Researcher: The surface this nanobody covers is made of helices and nearby loop residues on a helix-turn-helix domain-containing protein from Streptomyces.

The target, possibly a single domain of that protein, is: MAIASLSPAGPVDDLVTIDEALAFLDQSGHGVSKTTLNRWIARHHIAVTRRGRKNRVSMSDLLIAQRDEMDRMTAG

The starting binder, numbered sequentially like the target, is: QVQLQESGGGLVQAGGSLRLSCAASGNISSLKIMGWYRQAPGKEREFVAAILRSGITNYADSVKGRFTISRDNAKNTVYLQMNSLKPEDTAVYYCASILDGYWGQGTQVTVSS

How do they meet?

Modeller: However believable they seem, all the structures and binding effects here are computed, not measured. Binder Ile33, Ala50, Leu52 and Asn58 gather around target Phe24. Binder Tyr37 hydrogen-bonds to target Gln27, which binder Phe47 also touches. Binder Lys32 hydrogen-bonds to the target's Leu15 backbone, while binder Ile56 rests on target Ser60 and Leu63.

Researcher: The first round changes the binder's CDR3 with I98W. Ile98 only grazes target Gln27. What happens?

Modeller: The variant ranks worse, so the starting design remains the baseline, the best design so far. It has no reliable pose, though tryptophan may be too bulky here.

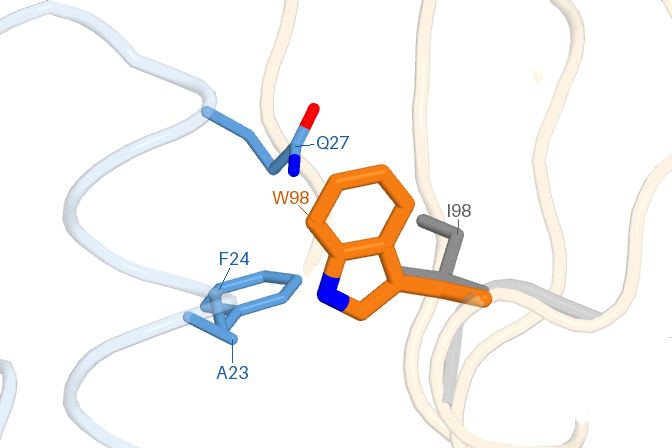
I98W is overlaid on the earlier pose near target Ala23, Phe24 and Gln27, with the old side chain gray, the new one orange and target residues blue. Throughout, dashed lines are the polar contacts of just the one model drawn; a bond that most other predictions lack is treated as absent in the text.

Researcher: Next come I33Y, L52K, S54K and N58T. Ile33, Leu52 and Asn58 touch target Phe24, Leu52 also meets target Met59, and Ser54 brushes target Asp14.

Modeller: Together they rank worse, and the new contacts are uncertain. Burying lysine's charge against hydrophobic residues could be costly, but no single change is isolated.

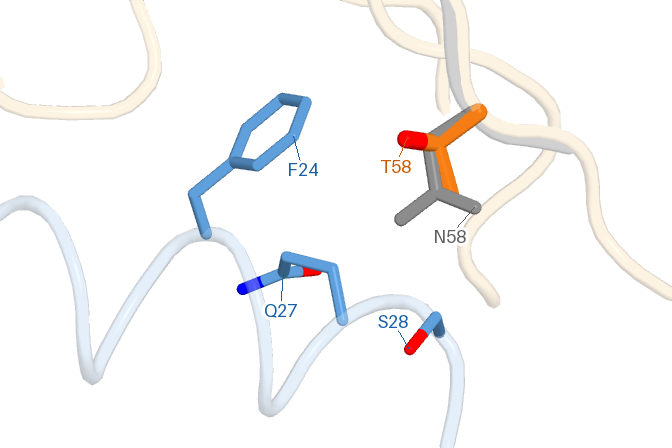
N58T is overlaid on the earlier pose beside target Phe24, Gln27 and Ser28.

Researcher: What about L99D? Leu99 lies against target Glu20 and Ala23.

Modeller: It is predicted to bind more weakly, without a dependable pose. Aspartate probably gives up nonpolar contact while bringing a negative charge near the target's glutamate.

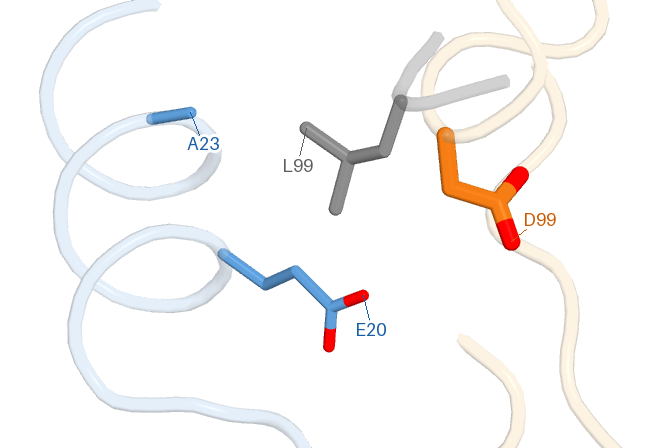
L99D is superimposed on the earlier pose by target Glu20 and Ala23.

Researcher: And I28T, S30G, I33L and D100N? Of the old residues, only Ile33 has a steady contact, with target Phe24.

Modeller: The ranking is about level, and the baseline stays. The variant cannot be placed reliably. Perhaps the conservative swap matters little here, or the effects cancel.

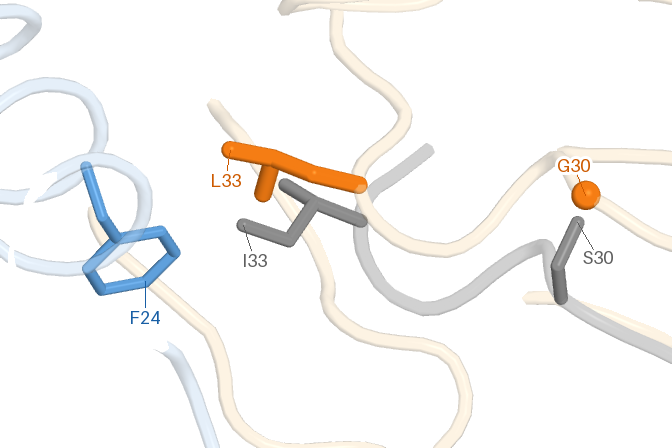
I33L and S30G are shown with target Phe24.

Researcher: The next round pairs N58V with L99H. Asn58 touches target Phe24, and Leu99 touches target Glu20 and Ala23.

Modeller: This pair ranks worse, with its placement unresolved. Polar histidine may be a poor substitute for leucine's packing, although either change could be responsible.

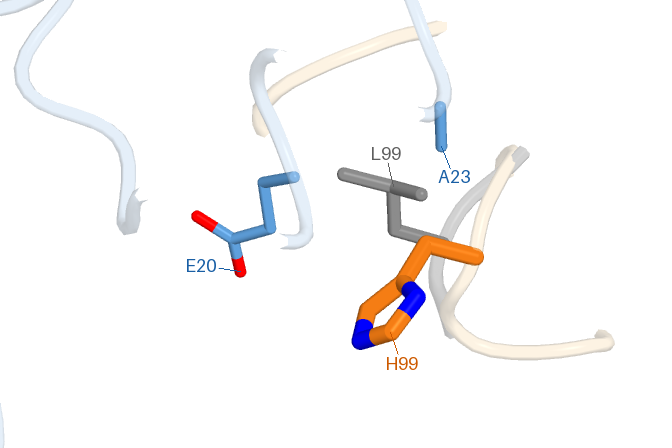
L99H is overlaid on the earlier pose near target Glu20 and Ala23.

Researcher: What does L99Y do alone, replacing the same leucine over target Glu20 and Ala23?

Modeller: Predicted binding is about the same, so Leu99 stays. The contacts are unclear, but the result suggests that size alone is no obstacle here.

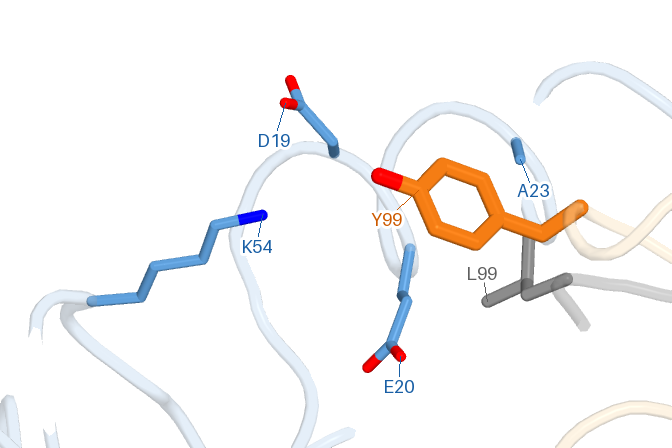
L99Y is shown with target Asp19, Glu20, Ala23 and Lys54.

Researcher: Now take S30D and T57S. Neither old residue touches the target consistently.

Modeller: The design ranks better and becomes the baseline. Asp30 still has no steady partner and Ser57 only skims target Phe24, so their contacts do not explain the gain.

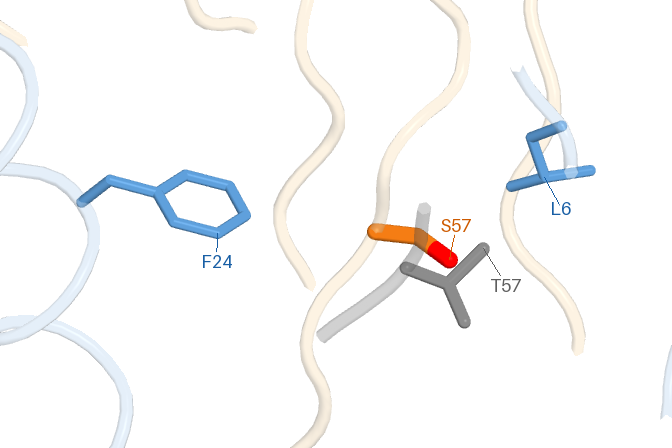
T57S is shown with target Leu6 and Phe24.

Researcher: How about L52F with I98W? In this baseline, Leu52 sits against target Phe24 and Met59, and Ile98 against target Gln27.

Modeller: Predicted binding is far weaker, and no trustworthy pose emerges. The larger side chains may crowd this version of the interface, but their effects cannot be separated here.

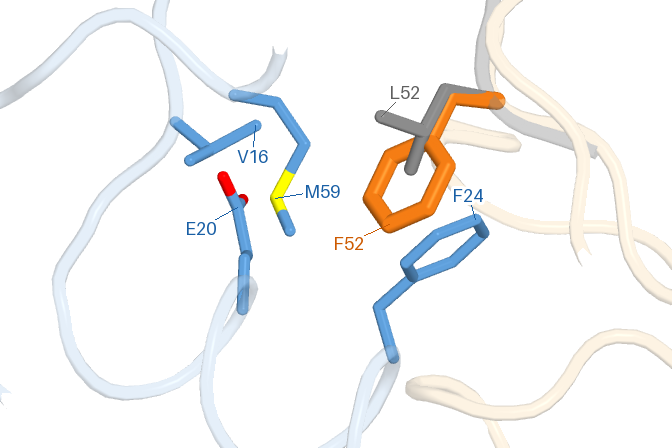
L52F is overlaid on the earlier pose among target Val16, Glu20, Phe24 and Met59.

Researcher: Next are I33L and S57T. Ile33 now touches target Glu20 and Phe24, and Ser57 grazes that same phenylalanine.

Modeller: They rank far worse, with no clear pose. Restoring Thr57 undoes part of the earlier gain's pair of changes, which might contribute, but Leu33 might too.

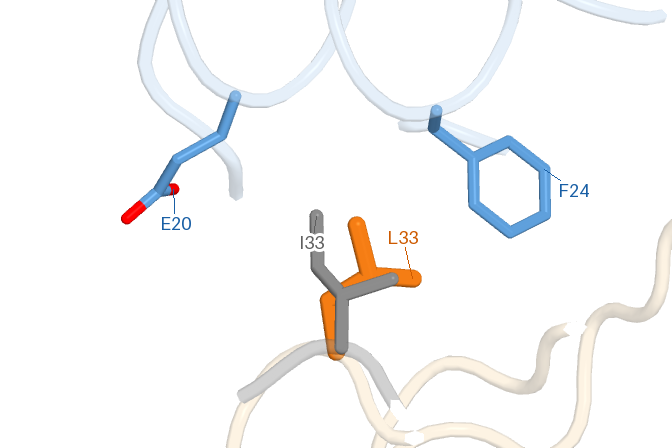
I33L is shown beside target Glu20 and Phe24.

Researcher: And L52F by itself, replacing the leucine on target Phe24 and Met59?

Modeller: It is predicted to bind far more weakly, so this change alone is enough to hurt this baseline. Its contacts are uncertain. The ring may not fit with the surrounding residues as they stand.

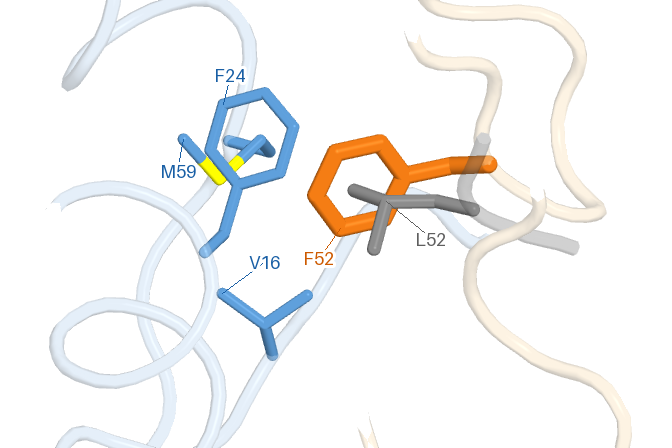
L52F is shown with target Val16, Phe24 and Met59.

Researcher: What of I33V and L99F? Ile33 rests on target Glu20 and Phe24, and Leu99 on target Glu20 and Ala23.

Modeller: That combination ranks far worse and lacks a reliable pose. Since tyrosine is tolerated at 99 in the starting design, shortening residue 33 is a plausible cause, though unproven.

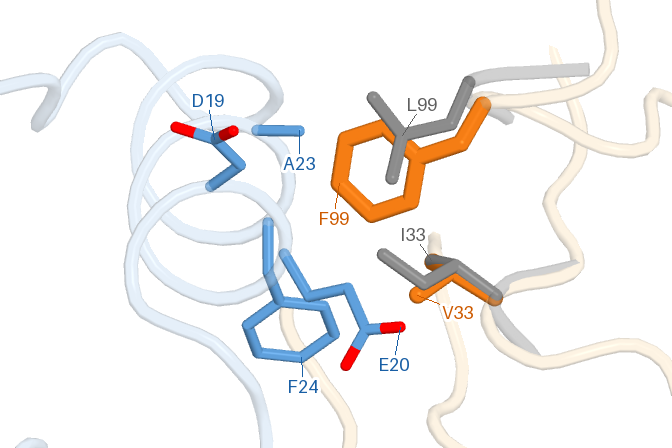
L99F and I33V are overlaid on the earlier pose near target Asp19, Glu20, Ala23 and Phe24.

Researcher: Then come K32N, L52F, L99P and D100N. Lys32 forms a salt bridge with target Glu20 but lies near the like-charged target Arg56. Leu52 touches target Phe24 and Met59, Leu99 touches target Glu20 and Ala23, and Asp100 has no steady partner.

Modeller: This design ranks far better, and all four changes enter the baseline. The pose shifts. Asn32 hydrogen-bonds to the target's Leu15 backbone and Glu20, also packing against that glutamate. Phe52 spreads across target Val16, Glu20, Phe24 and Met59. Pro99 meets target Asp19 and Glu20, while Asn100 makes no lasting contact. Elsewhere, binder Ile33 loses its packing against target Glu20, Ile56 against target Ser60, and Ile98 against target Gln27.

The shift plausibly makes room for a ring that is harmful when added alone. Neutral Asn32 may also relieve repulsion from target Arg56 while keeping polar contacts. The credit, however, belongs to the combination.

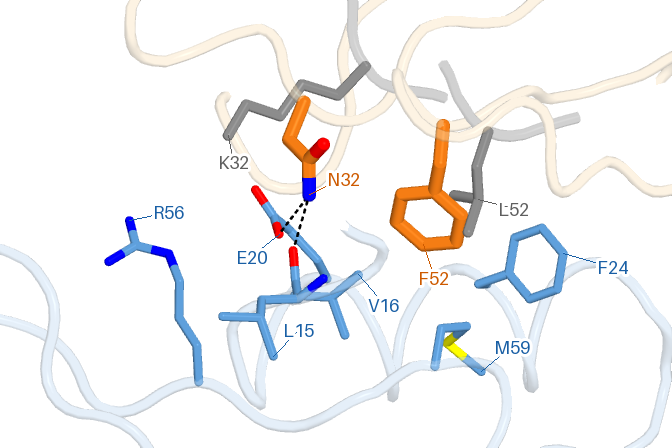
L52F and K32N are shown with target Leu15, Val16, Glu20, Phe24, Arg56 and Met59.

Researcher: Next are I33R, F52W, R53Y and S57D. Ile33 touches target Phe24, which Ser57 grazes. Phe52 covers the patch you just described, and Arg53 leans on target Val12.

Modeller: The variant is predicted to bind far more weakly, and its placement is uncertain. New charges around target Phe24 and an even larger ring at 52 could each disrupt hydrophobic packing.

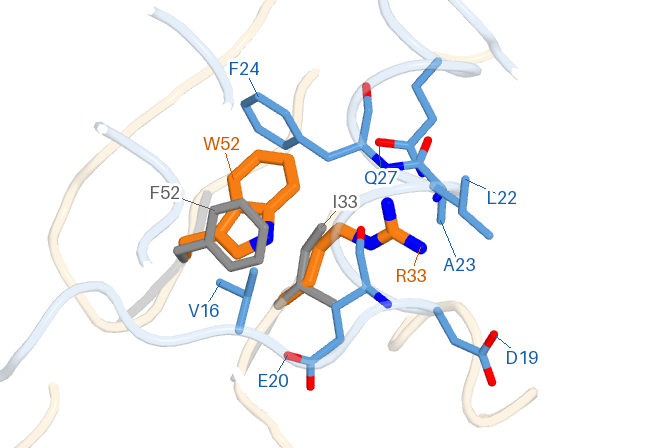
F52W and I33R are overlaid on the earlier pose near target Val16, Glu20, Ala23, Phe24 and Gln27.

Researcher: What about F52I, S54H, S57V and I98N? Phe52 spans target Val16, Glu20, Phe24 and Met59, and Ser54 meets target Asp14. Ser57 brushes target Phe24, and Ile98 target Ala23 and Gln27.

Modeller: They rank far worse. Ile52 keeps target Phe24 and Met59 and reaches Asp14, but loses Val16 and Glu20. His54 lies along target Val12, Asp13 and Asp14, while Val57 and Asn98 keep the same faint contacts. Ile33 regains target Glu20, and Ile56 target Ser60. Losing the aromatic ring may outweigh these additions, although the round does not isolate it.

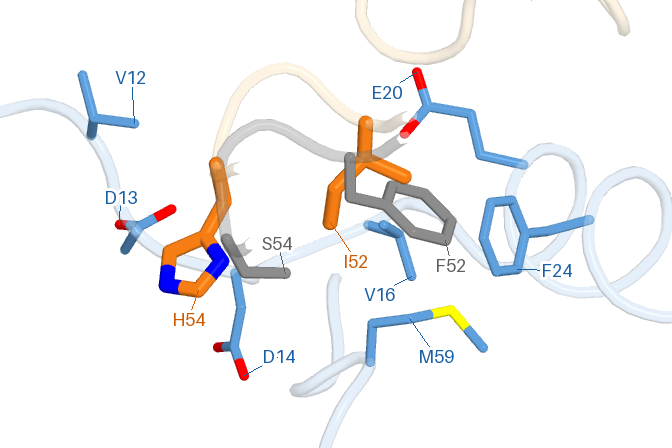
F52I and S54H are shown with target Val12, Asp13, Asp14, Val16, Glu20, Phe24 and Met59.

Researcher: And I33L alone? In this baseline, Ile33 packs against target Phe24.

Modeller: It is predicted to bind more tightly and is carried forward. Leu33 keeps target Phe24 and adds Ala23. Leucine branches farther from the backbone than isoleucine, which may suit the shifted pose. The earlier rounds containing I33L have different baselines and accompanying changes, which could explain why they show no gain.

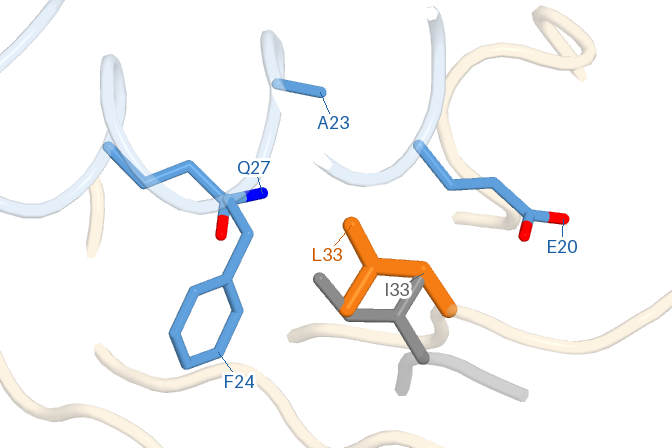
I33L is shown with target Glu20, Ala23, Phe24 and Gln27.

Researcher: Now consider L33H, F52L, S54W and N58L. Leu33, Phe52 and Asn58 all contact target Phe24, the first two also reach nearby target residues, and Ser54 touches target Asp14.

Modeller: The set ranks far worse, leaving the baseline in place. No pose is dependable, but a polar residue at 33 and a smaller one at 52 could loosen the hydrophobic cluster.

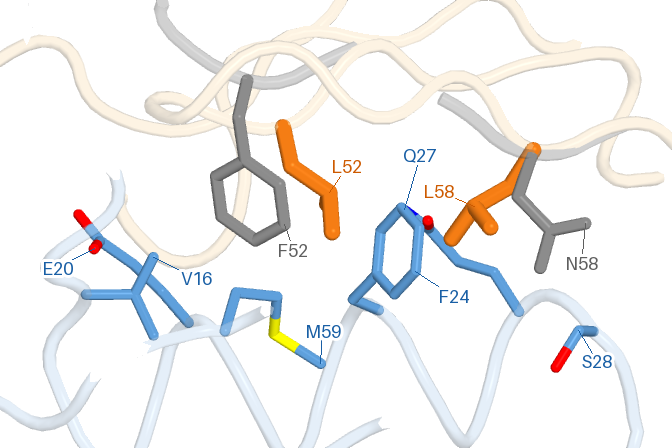
F52L and N58L are overlaid on the earlier pose near target Val16, Glu20, Phe24, Gln27, Ser28 and Met59.

Researcher: What does G55S do? Gly55 has no consistent contact with the target.

Modeller: The ranking hardly moves, and glycine stays. Ser55 just reaches target Ser5, probably too lightly to matter.

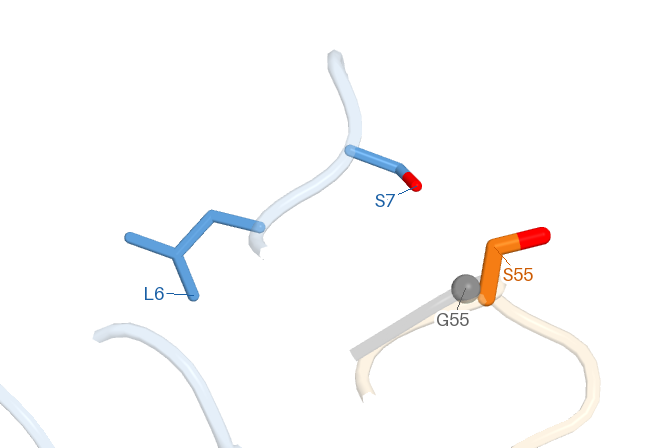
G55S is shown near target Leu6 and Ser7.

Researcher: Which design is best overall?

Modeller: The one carrying S30D, K32N, I33L, L52F, T57S, L99P and D100N. It ranks far better than the start, and its interface is predicted with confidence.

Its sequence is: QVQLQESGGGLVQAGGSLRLSCAASGNISDLNLMGWYRQAPGKEREFVAAIFRSGISNYADSVKGRFTISRDNAKNTVYLQMNSLKPEDTAVYYCASIPNGYWGQGTQVTVSS

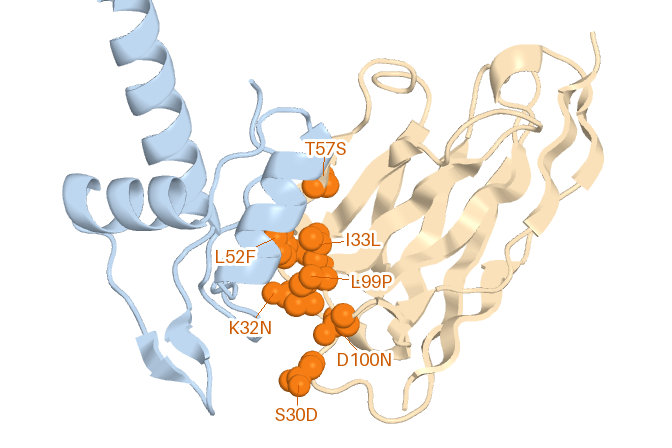
The whole final complex shows the target in pale blue and the binder in pale orange, with side chains that differ from the start as orange spheres.

Researcher: So what does this target want from a binder?

Modeller: The predictions favor a closely fitted hydrophobic cluster around target Phe24. Leucine at binder 33 also reaches target Ala23, and phenylalanine at 52 extends to target Val16, Glu20 and Met59. Binder Ile56 and Asn58 border the same target ring, while framework Tyr37 and Phe47 hold target Gln27, though no round isolates their contributions.

Beside the target's acidic Asp19 and Glu20, the predictions favor compact, neutral binder residues: a hydrogen-bonding asparagine at 32 and proline at 99. These are best kept as a set with Phe52 and Asn100, since Phe52 introduced alone ranks far worse.

They disfavor aspartate at binder 99 and tryptophan at 98. Less certainly, because those rounds combine changes, they also disfavor charged side chains facing target Phe24 and replacing binder Phe52 once its partners are in place.